Target, a MafI family immunity protein from Burkholderiales: MSNRTLIERIESGLADIRAGKISARTFAEIVRNNGRALEGMPYALIREFELLALELEIADWYVEDGFSPELAPLLVKTQAWLAMLPRDV

Starting design, a minibinder of 85 residues: SLASRAALALSWERRNRYLIARARTEREKVDVLILAKRGALEVFDAIRADREAADDDNDEDDERYRRLRLFVIDELRRVERALFQ

Predicted structure:
Amino acid sequence: MSNRTLIERIESGLADIRAGKISARTFAEIVRNNGRALEGMPYALIREFELLALELEIADWYVEDGFSPELAPLLVKTQAWLAMLPRDV
Amino acid sequence: SLASRAALALSWERRNRYLIARARTEREKVDVLILAKRGALEVFDAIRADREAADDDNDEDDERYRRLRLFVIDELRRVERALFQ
């Protein structure tokens, strides 16, 4: 599967969580599963998506405890991460 | 049990402190942060399992578990500050 297809799946998930269609935990799974299959990834970008997925999962826990998660900044970070990915690998 | 989960959280905090003290490079700092966040999720999952197994309504236990979750959240904030100031 090409990097372009994997990135498009993550971008679709980003649109879905912004629309309220999926939970932060579901989006974290999308980021993790598709991010692991990306090729040509510099170490920094690998670490960043791993942290993003963990942060999204933790944010889902904050909602369960009645805290207000800071989801919007995480989604901005995810969008910025997507822009750095090697699409032509 | 609550005591078992408190022990898990304290062991996790001790590991965080040890790893922070040894982290020298930016790569090592990011790796420590990742391990700390994974450990936090393990504690959260263990608390969830305890609460799902409980058949009785006990407000005092609910508050103690909530305090333990807050401890985990506060520890994650401390870890991030200690690694990246």
């Amino acid at each position: 599967m090409s990097n372009r297809t994997l990135i498009e799946r993550i971008e679709s998930g980003l649109a879905d969580i912004r629309a309220g269609k999926i939970s932060a935990r579901t989006f974290a799974e999308i980021v993790r599963n598709n991010g692991r299959a990306l090729e040509g990834m510099p170490y920094a970008l690998i670490r960043e998506f791993e942290l993003l997925a963990l942060e999204l999962e933790i944010a889902d826990w904050y909602v369960e405890d009645g805290f207000s998660p800071e989801l919007a900044p995480l989604l901005v970070k995810t969008q910025a991460w997507l822009a750095m990915l090697p699409r032509d690998v | 049990s609550l005591a078992s989960r408190a022990a898990l959280a304290l062991s996790w905090e001790r590991r965080n402190r040890y790893l922070i003290a040894r982290a020298r490079t930016e790569r090592e700092k990011v790796d420590v942060l990742i391990l700390a966040k994974r450990g936090a999720l393990e504690v959260f999952d263990a608390i969830r399992a305890d609460r799902e197994a409980a058949d009785d309504d006990n407000d005092e236990d609910d508050e103690r578990y909530r305090r333990l979750r807050l401890f985990v959240i506060d520890e994650l904030r401390r870890v991030e500050r200690a690694l990246f100031q």

The site on the target is mostly helical. It runs from Y43 and R47, across a nonpolar patch of L51, L54 and I58 edged by glutamates, to the aromatic rings of W61, Y62 and the loop residue F67, with acidic E64 and D65 nearby. The binder lays its second helix along this stretch, and its third helix meets the aromatic end. All structures and effects described here come from computational prediction, and none is measured. Each round mutates the working design, the best variant so far, and only mutations from an improved variant carry forward.

Round 1 changes R to E at position 69 and I to N at position 73. The arginine rests on the target's W61 and pairs with its D65, while the isoleucine touches its Y62 and F67. In the prediction, the pair seems to hurt binding greatly and is dropped. The binder can no longer be placed with confidence. An acid facing an aspartate and a polar amide among aromatic rings are both plausible causes.

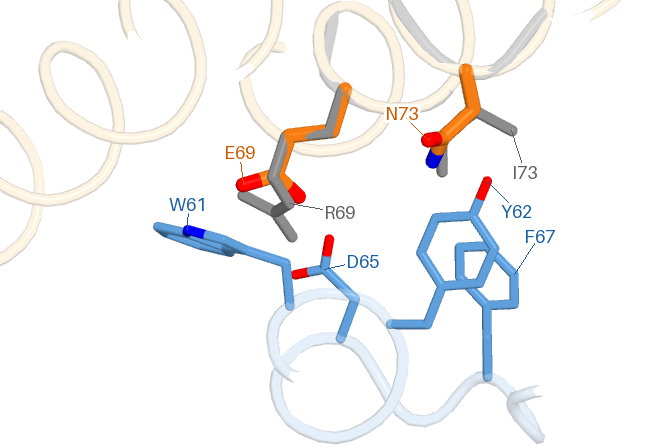
R to E at 69 and I to N at 73, overlaid on the earlier pose, with old side chains gray, new ones orange, and target W61, Y62, D65 and F67 blue. Each close-up shows one of several predicted models, with close polar atoms joined by dashes; the text goes by what most predictions agree on, which may be fewer bonds.

Round 2 changes F to L at position 44, where the ring lies against the target's W61. The result is predicted to bind more tightly and becomes the working design. Leucine touches the same tryptophan, which suggests that a smaller aliphatic group fits beside the indole more comfortably than a second ring.

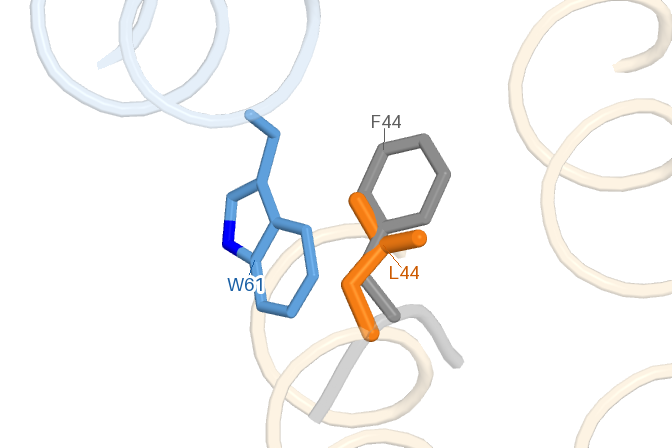
F to L at 44, beside target W61.

Round 3 changes L to V at position 33, L to H at 44 and L to M at 76. These leucines touch the target's L51, W61 and I58, respectively. The mutant is classed as reducing predicted affinity and is set aside. H44 adds a hydrogen bond to the tryptophan, but V33 only grazes its partner and M76 has no stable contact. Lost nonpolar packing may outweigh the new bond.

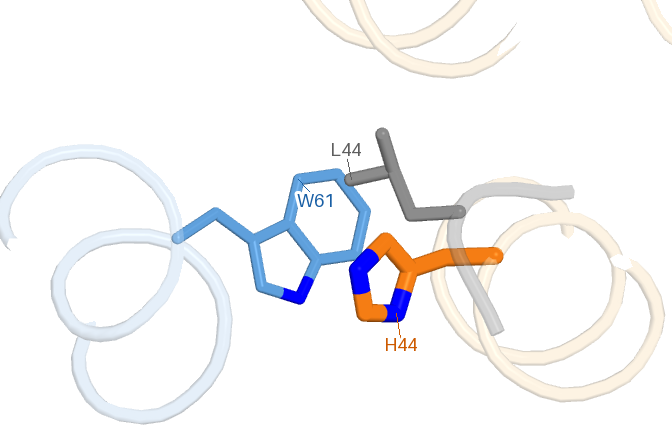
L to H at 44, beside target W61.

Round 4 changes D to L at position 31 and L to V at both 33 and 76. The aspartate hydrogen-bonds to the target's Y43 and forms a salt bridge with its R47, and the leucines meet its L51 and I58. When these mutations enter the working design, predicted binding declines sharply, so none is kept. No reliable arrangement of the complex emerges, perhaps because a charge pair is removed just as two packing side chains are shortened.

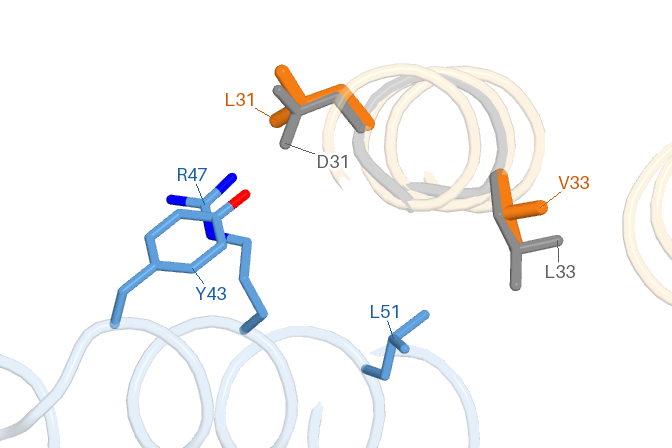
D to L at 31 and L to V at 33, overlaid on the earlier pose, with target Y43, R47 and L51.

Round 5 changes R to I at position 27, where arginine lies along the target's Y43 and hydrogen-bonds to it. The computed verdict is far worse, and arginine stays. The binder's placement becomes uncertain, leaving no new contacts to interpret. A branched, wholly nonpolar side chain may be ill suited to this polar end of the site.

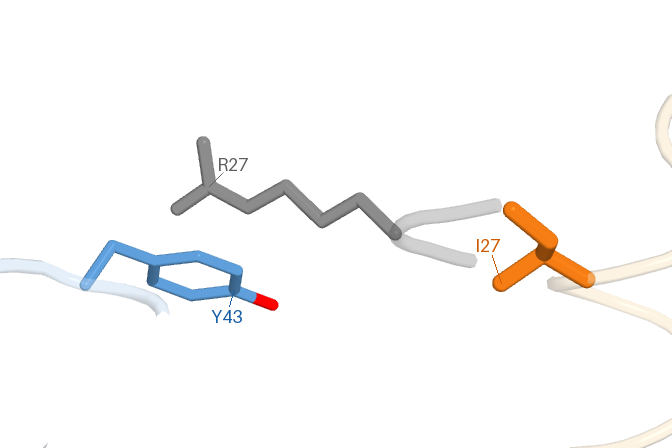
R to I at 27, overlaid on the earlier pose, with target Y43.

Round 6 changes I to F at position 73, which touches the target's Y62 and F67. As modelled, the mutation seems to help binding, and it is kept. Phenylalanine holds both contacts and also reaches the target's W61, so its broad ring probably fills the aromatic cluster more fully. The gain comes even though the binder's R27 loses its hydrogen bond to target Y43.

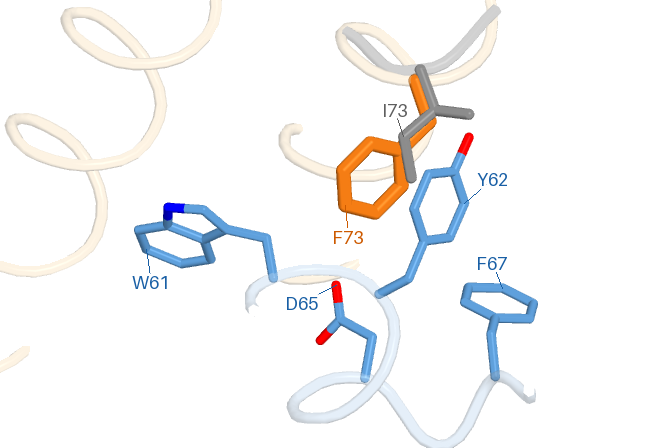
I to F at 73, among target W61, Y62, D65 and F67.

Round 7 changes R to E at both positions 27 and 77. The first arginine leans on the target's Y43, and the second only brushes its Y62. This variant is a tighter predicted binder than the working design and replaces it. E27 lies against the target's R47, forming a salt bridge and a backbone hydrogen bond, while E77 remains marginal and the binder's D31 loses its hydrogen bond to target Y43. The new charge pair is a likely contributor, though neither mutation is tested alone.

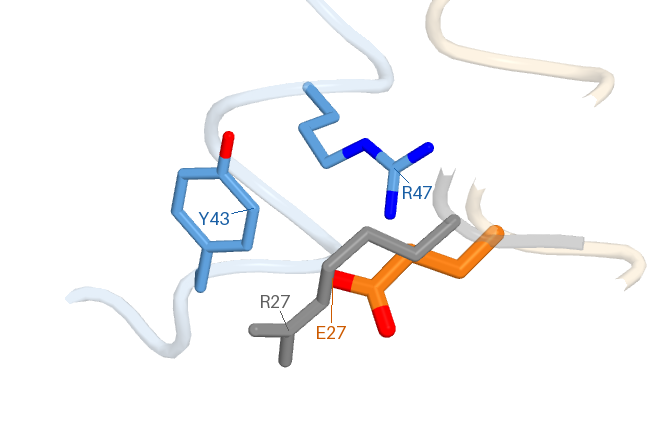
R to E at 27, with target Y43 and R47.

Round 8 changes V to M at position 30 and R to K at 69. The valine sits against the target's R47, and the arginine touches its W61 and pairs with its D65. The prediction classes the mutant as strongly affinity-reducing, and it is discarded. Lysine preserves the arginine's contacts, whereas methionine only skims target R47 and L51, and the binder's L33 comes off that leucine. The longer side chain may unseat the second helix, but a cost from lysine cannot be excluded.

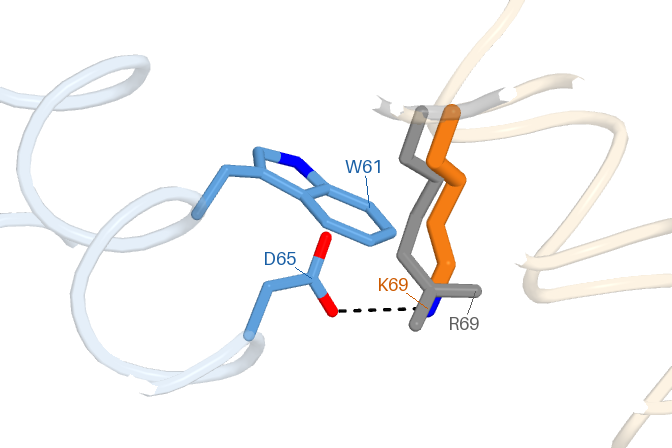
R to K at 69, with target W61 and D65.

Round 9 changes F to M at position 73, whose ring now meets the target's W61, Y62, D65 and F67. With methionine in the working design, computed binding falls steeply, so phenylalanine remains. The new side chain reaches only target W61 and Y62. A slender, flexible chain apparently cannot cover this surface as a flat ring does.

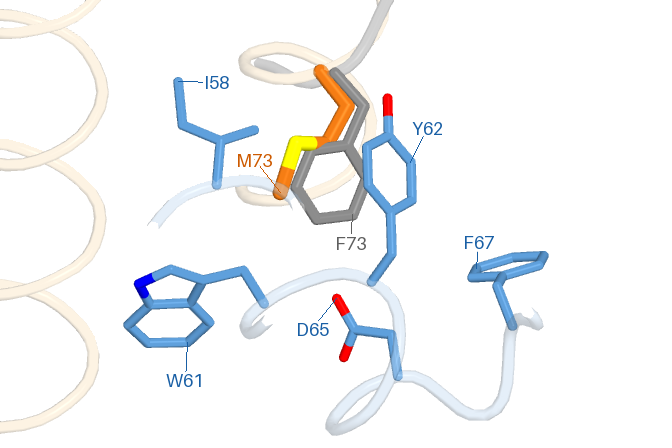
F to M at 73, with target I58, W61, Y62, D65 and F67.

Round 10 changes L to V at position 44, D to R at 45 and L to I at 76. The leucines contact the target's W61 and I58, respectively, and the aspartate scarcely reaches that tryptophan. The call is better predicted binding, and all three carry forward. V44 and I76 retain their partners, R45 forms a salt bridge with target E57, and the binder's I34 gains packing against target R47 and L54. Replacing an acid with a base near a glutamate plausibly helps, although the share of each mutation is unknown.

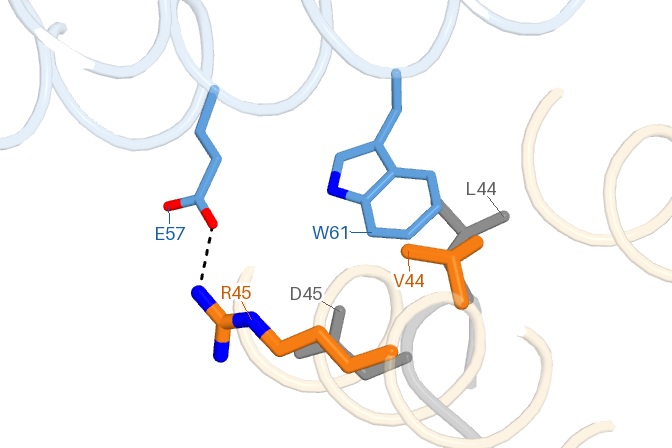
L to V at 44 and D to R at 45, with target E57 and W61.

Round 11 changes V to Y at position 44 and R to H at 66. The valine touches the target's W61, and the arginine hydrogen-bonds to the backbone of its D65. The pair appears to hurt modelled binding badly and is not retained. Tyrosine still meets the tryptophan, but the binder's R48 no longer does, and H66 makes no lasting contact. Crowding by the ring and loss of the backbone bond could each contribute.

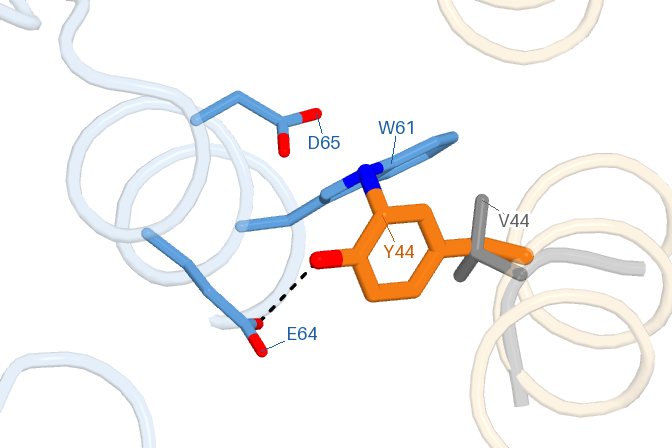
V to Y at 44, with target W61, E64 and D65.

Round 12 changes R to K at position 48 and E to P at 77. The arginine rests on the target's W61 and pairs with its E64, close to its like-charged R25, while the glutamate just grazes its Y62. The variant is expected to bind far more loosely, and the working design stands. K48 keeps the packing and salt bridge, and P77 has no stable partner. The binder's F73 shifts from target D65 and F67 toward I58, and its K37 loses packing on target E55. Proline, which interrupts helical hydrogen bonding, may distort the third helix, though its effect is not isolated.

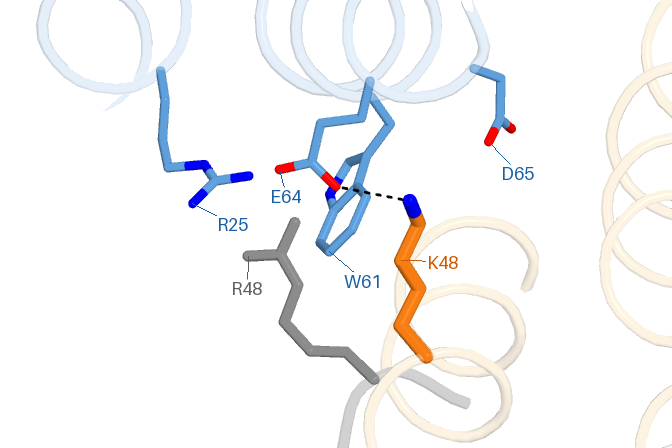
R to K at 48, with target R25, W61, E64 and D65.

Round 13 changes L to V at position 33, V to K at 44 and R to Y at 45, whose target partners are L51, W61 and E57, respectively. The mutant falls in the class of lower predicted affinity and is left behind. K44 stays on the tryptophan and adds a salt bridge to target E64, but Y45 offers only a hydrogen bond in place of a charge pair, and V33 hardly reaches its leucine. The binder's R48 also loses its tryptophan contact and R66 its backbone bond. Together these losses probably exceed the gain.

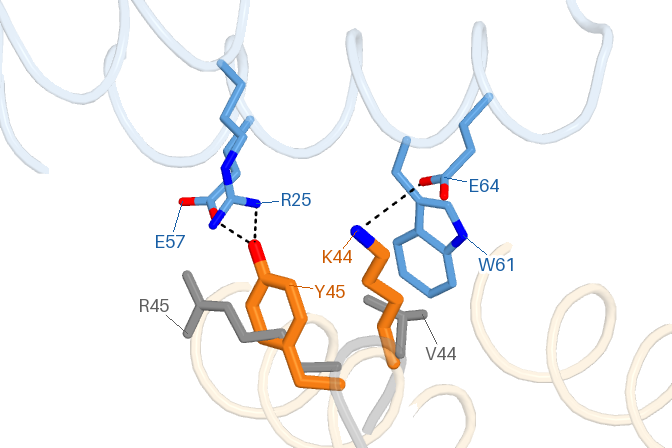
V to K at 44 and R to Y at 45, with target R25, E57, W61 and E64.

Round 14 changes D to G at position 31, which forms a salt bridge with the target's R47. The computed call is much worse, so aspartate is retained. Glycine makes almost no contact with the arginine. The missing charge pair is the simplest explanation, and glycine's flexibility may also loosen the helix.

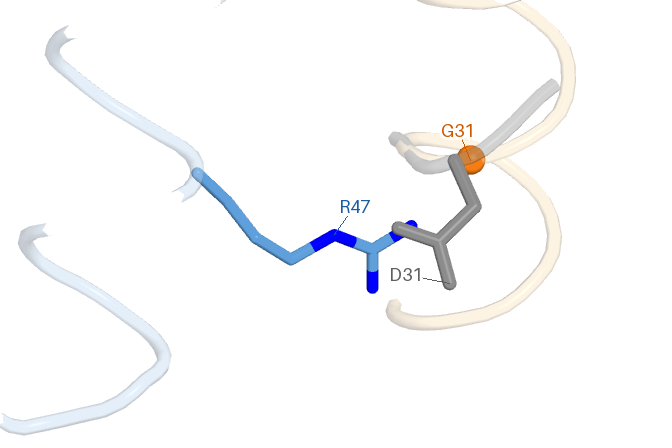
D to G at 31, beside target R47.

Round 15 changes R to E at position 48, where arginine touches the target's W61 and pairs with its E64 near its R25. The charge reversal seems to harm predicted binding severely and is rejected. Glutamate still contacts the tryptophan, but the salt bridge is gone and none forms with target R25. Attraction to the acid apparently matters more than relief from the nearby positive charge.

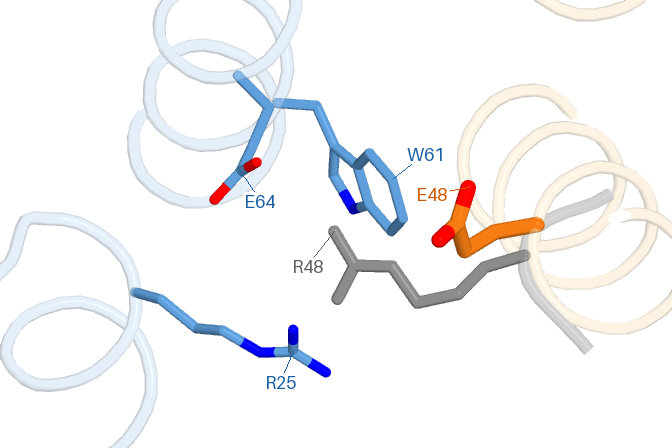
R to E at 48, with target R25, W61 and E64.

Round 16 changes F to V at position 73, set among the target's W61, Y62, D65 and F67. In the model, this looks very damaging to binding, and phenylalanine stays. Valine still touches the aromatic residues but loses the aspartate, and the binder's V72 comes against target W61. A small side chain can evidently reach the same rings, but it probably buries much less of their surface.

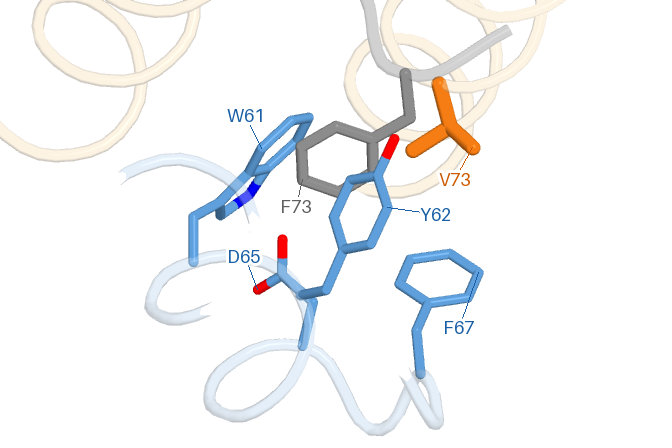
F to V at 73, among target W61, Y62, D65 and F67.

Round 17 changes R to K at positions 15 and 38, and V to F at 44. R15, in the first helix, has no regular target contact. R38 pairs with the target's E50 and lies on its L54, near its R36, and V44 touches its W61. The result is a far looser predicted binder than the working design and is dropped. K15 remains uninvolved, K38 keeps the packing but loses the salt bridge, and F44 meets the tryptophan. Elsewhere, the binder's F73 leaves target F67, while E27 regains a salt bridge to target R47 that had lapsed. Lysine's shorter reach and the added bulk at 44 are both possible causes.

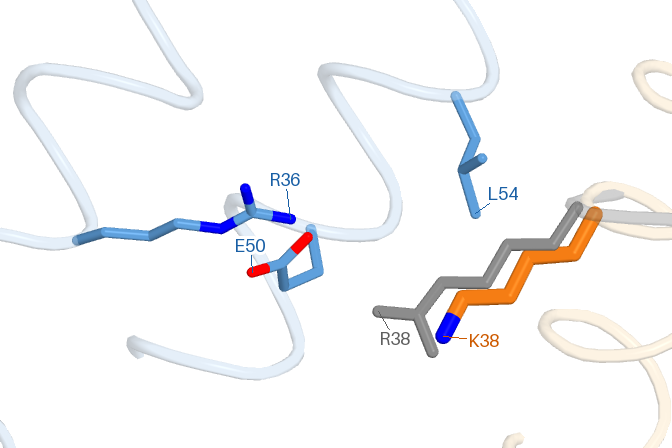
R to K at 38, with target R36, E50 and L54.

Round 18 changes K to I at position 37, where lysine stretches across the target's L51, L54 and I58 and forms a salt bridge with its E55. The computed classification is affinity-reducing, and lysine is kept. Isoleucine touches only target L54 and I58. Lysine likely suits the position because its hydrocarbon stem covers the nonpolar patch while its charged tip reaches the acidic rim.

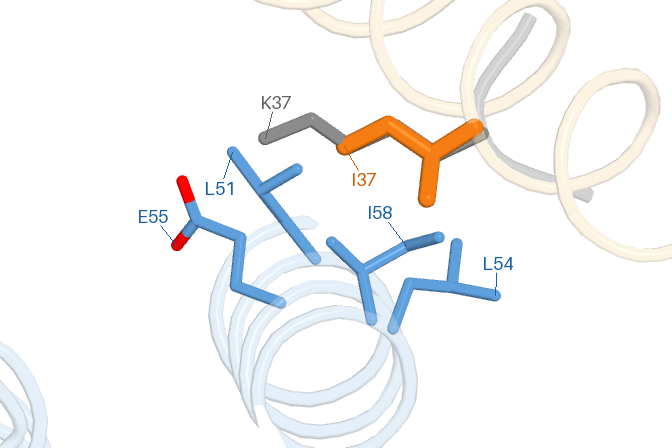
K to I at 37, with target L51, L54, E55 and I58.

The best design overall is the one from round 10: SLASRAALALSWERRNRYLIARARTEEEKVDVLILAKRGALEVVRAIRADREAADDDNDEDDERYRRLRLFVFDEIERVERALFQ

It differs from the start by E27, V44, R45, F73, I76 and E77, and it is predicted to bind far better, through a confidently modelled interface.

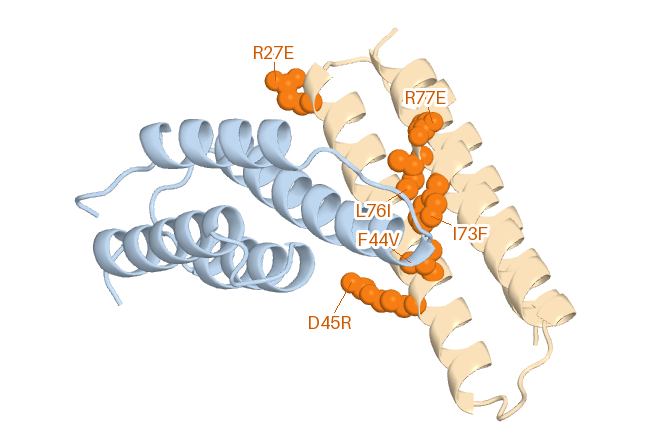
The whole final complex, with the target pale blue, the binder pale orange and the side chains that differ from the start as orange spheres.

The predictions favor a binder that covers the target's nonpolar stripe and matches the charges along its edges. At the aromatic end, binder position 73 does best with phenylalanine, spanning target W61, Y62 and F67, while position 44 favors a compact aliphatic residue such as leucine or valine. In the middle, the binder's L33, I34, L41 and I76 cover target L51, L54 and I58, and K37 both packs there and pairs with target E55.

Around this core, the favored design places acids at 31 and, less certainly, 27 against target R47. Its arginines at 38, 45, 48 and 69 pair with target E50, E57, E64 and D65, respectively, and R66 binds the target backbone. Single mutations support D31, K37, R48 and F73 directly, whereas the case for the other arginines rests on combined changes. The predictions disfavor removing or reversing the paired charges, isoleucine at 27, and smaller or more flexible residues at 73. On evidence that comes mostly from combinations, they also argue against rings at 44, a shortened side chain at 33 and proline within the third helix.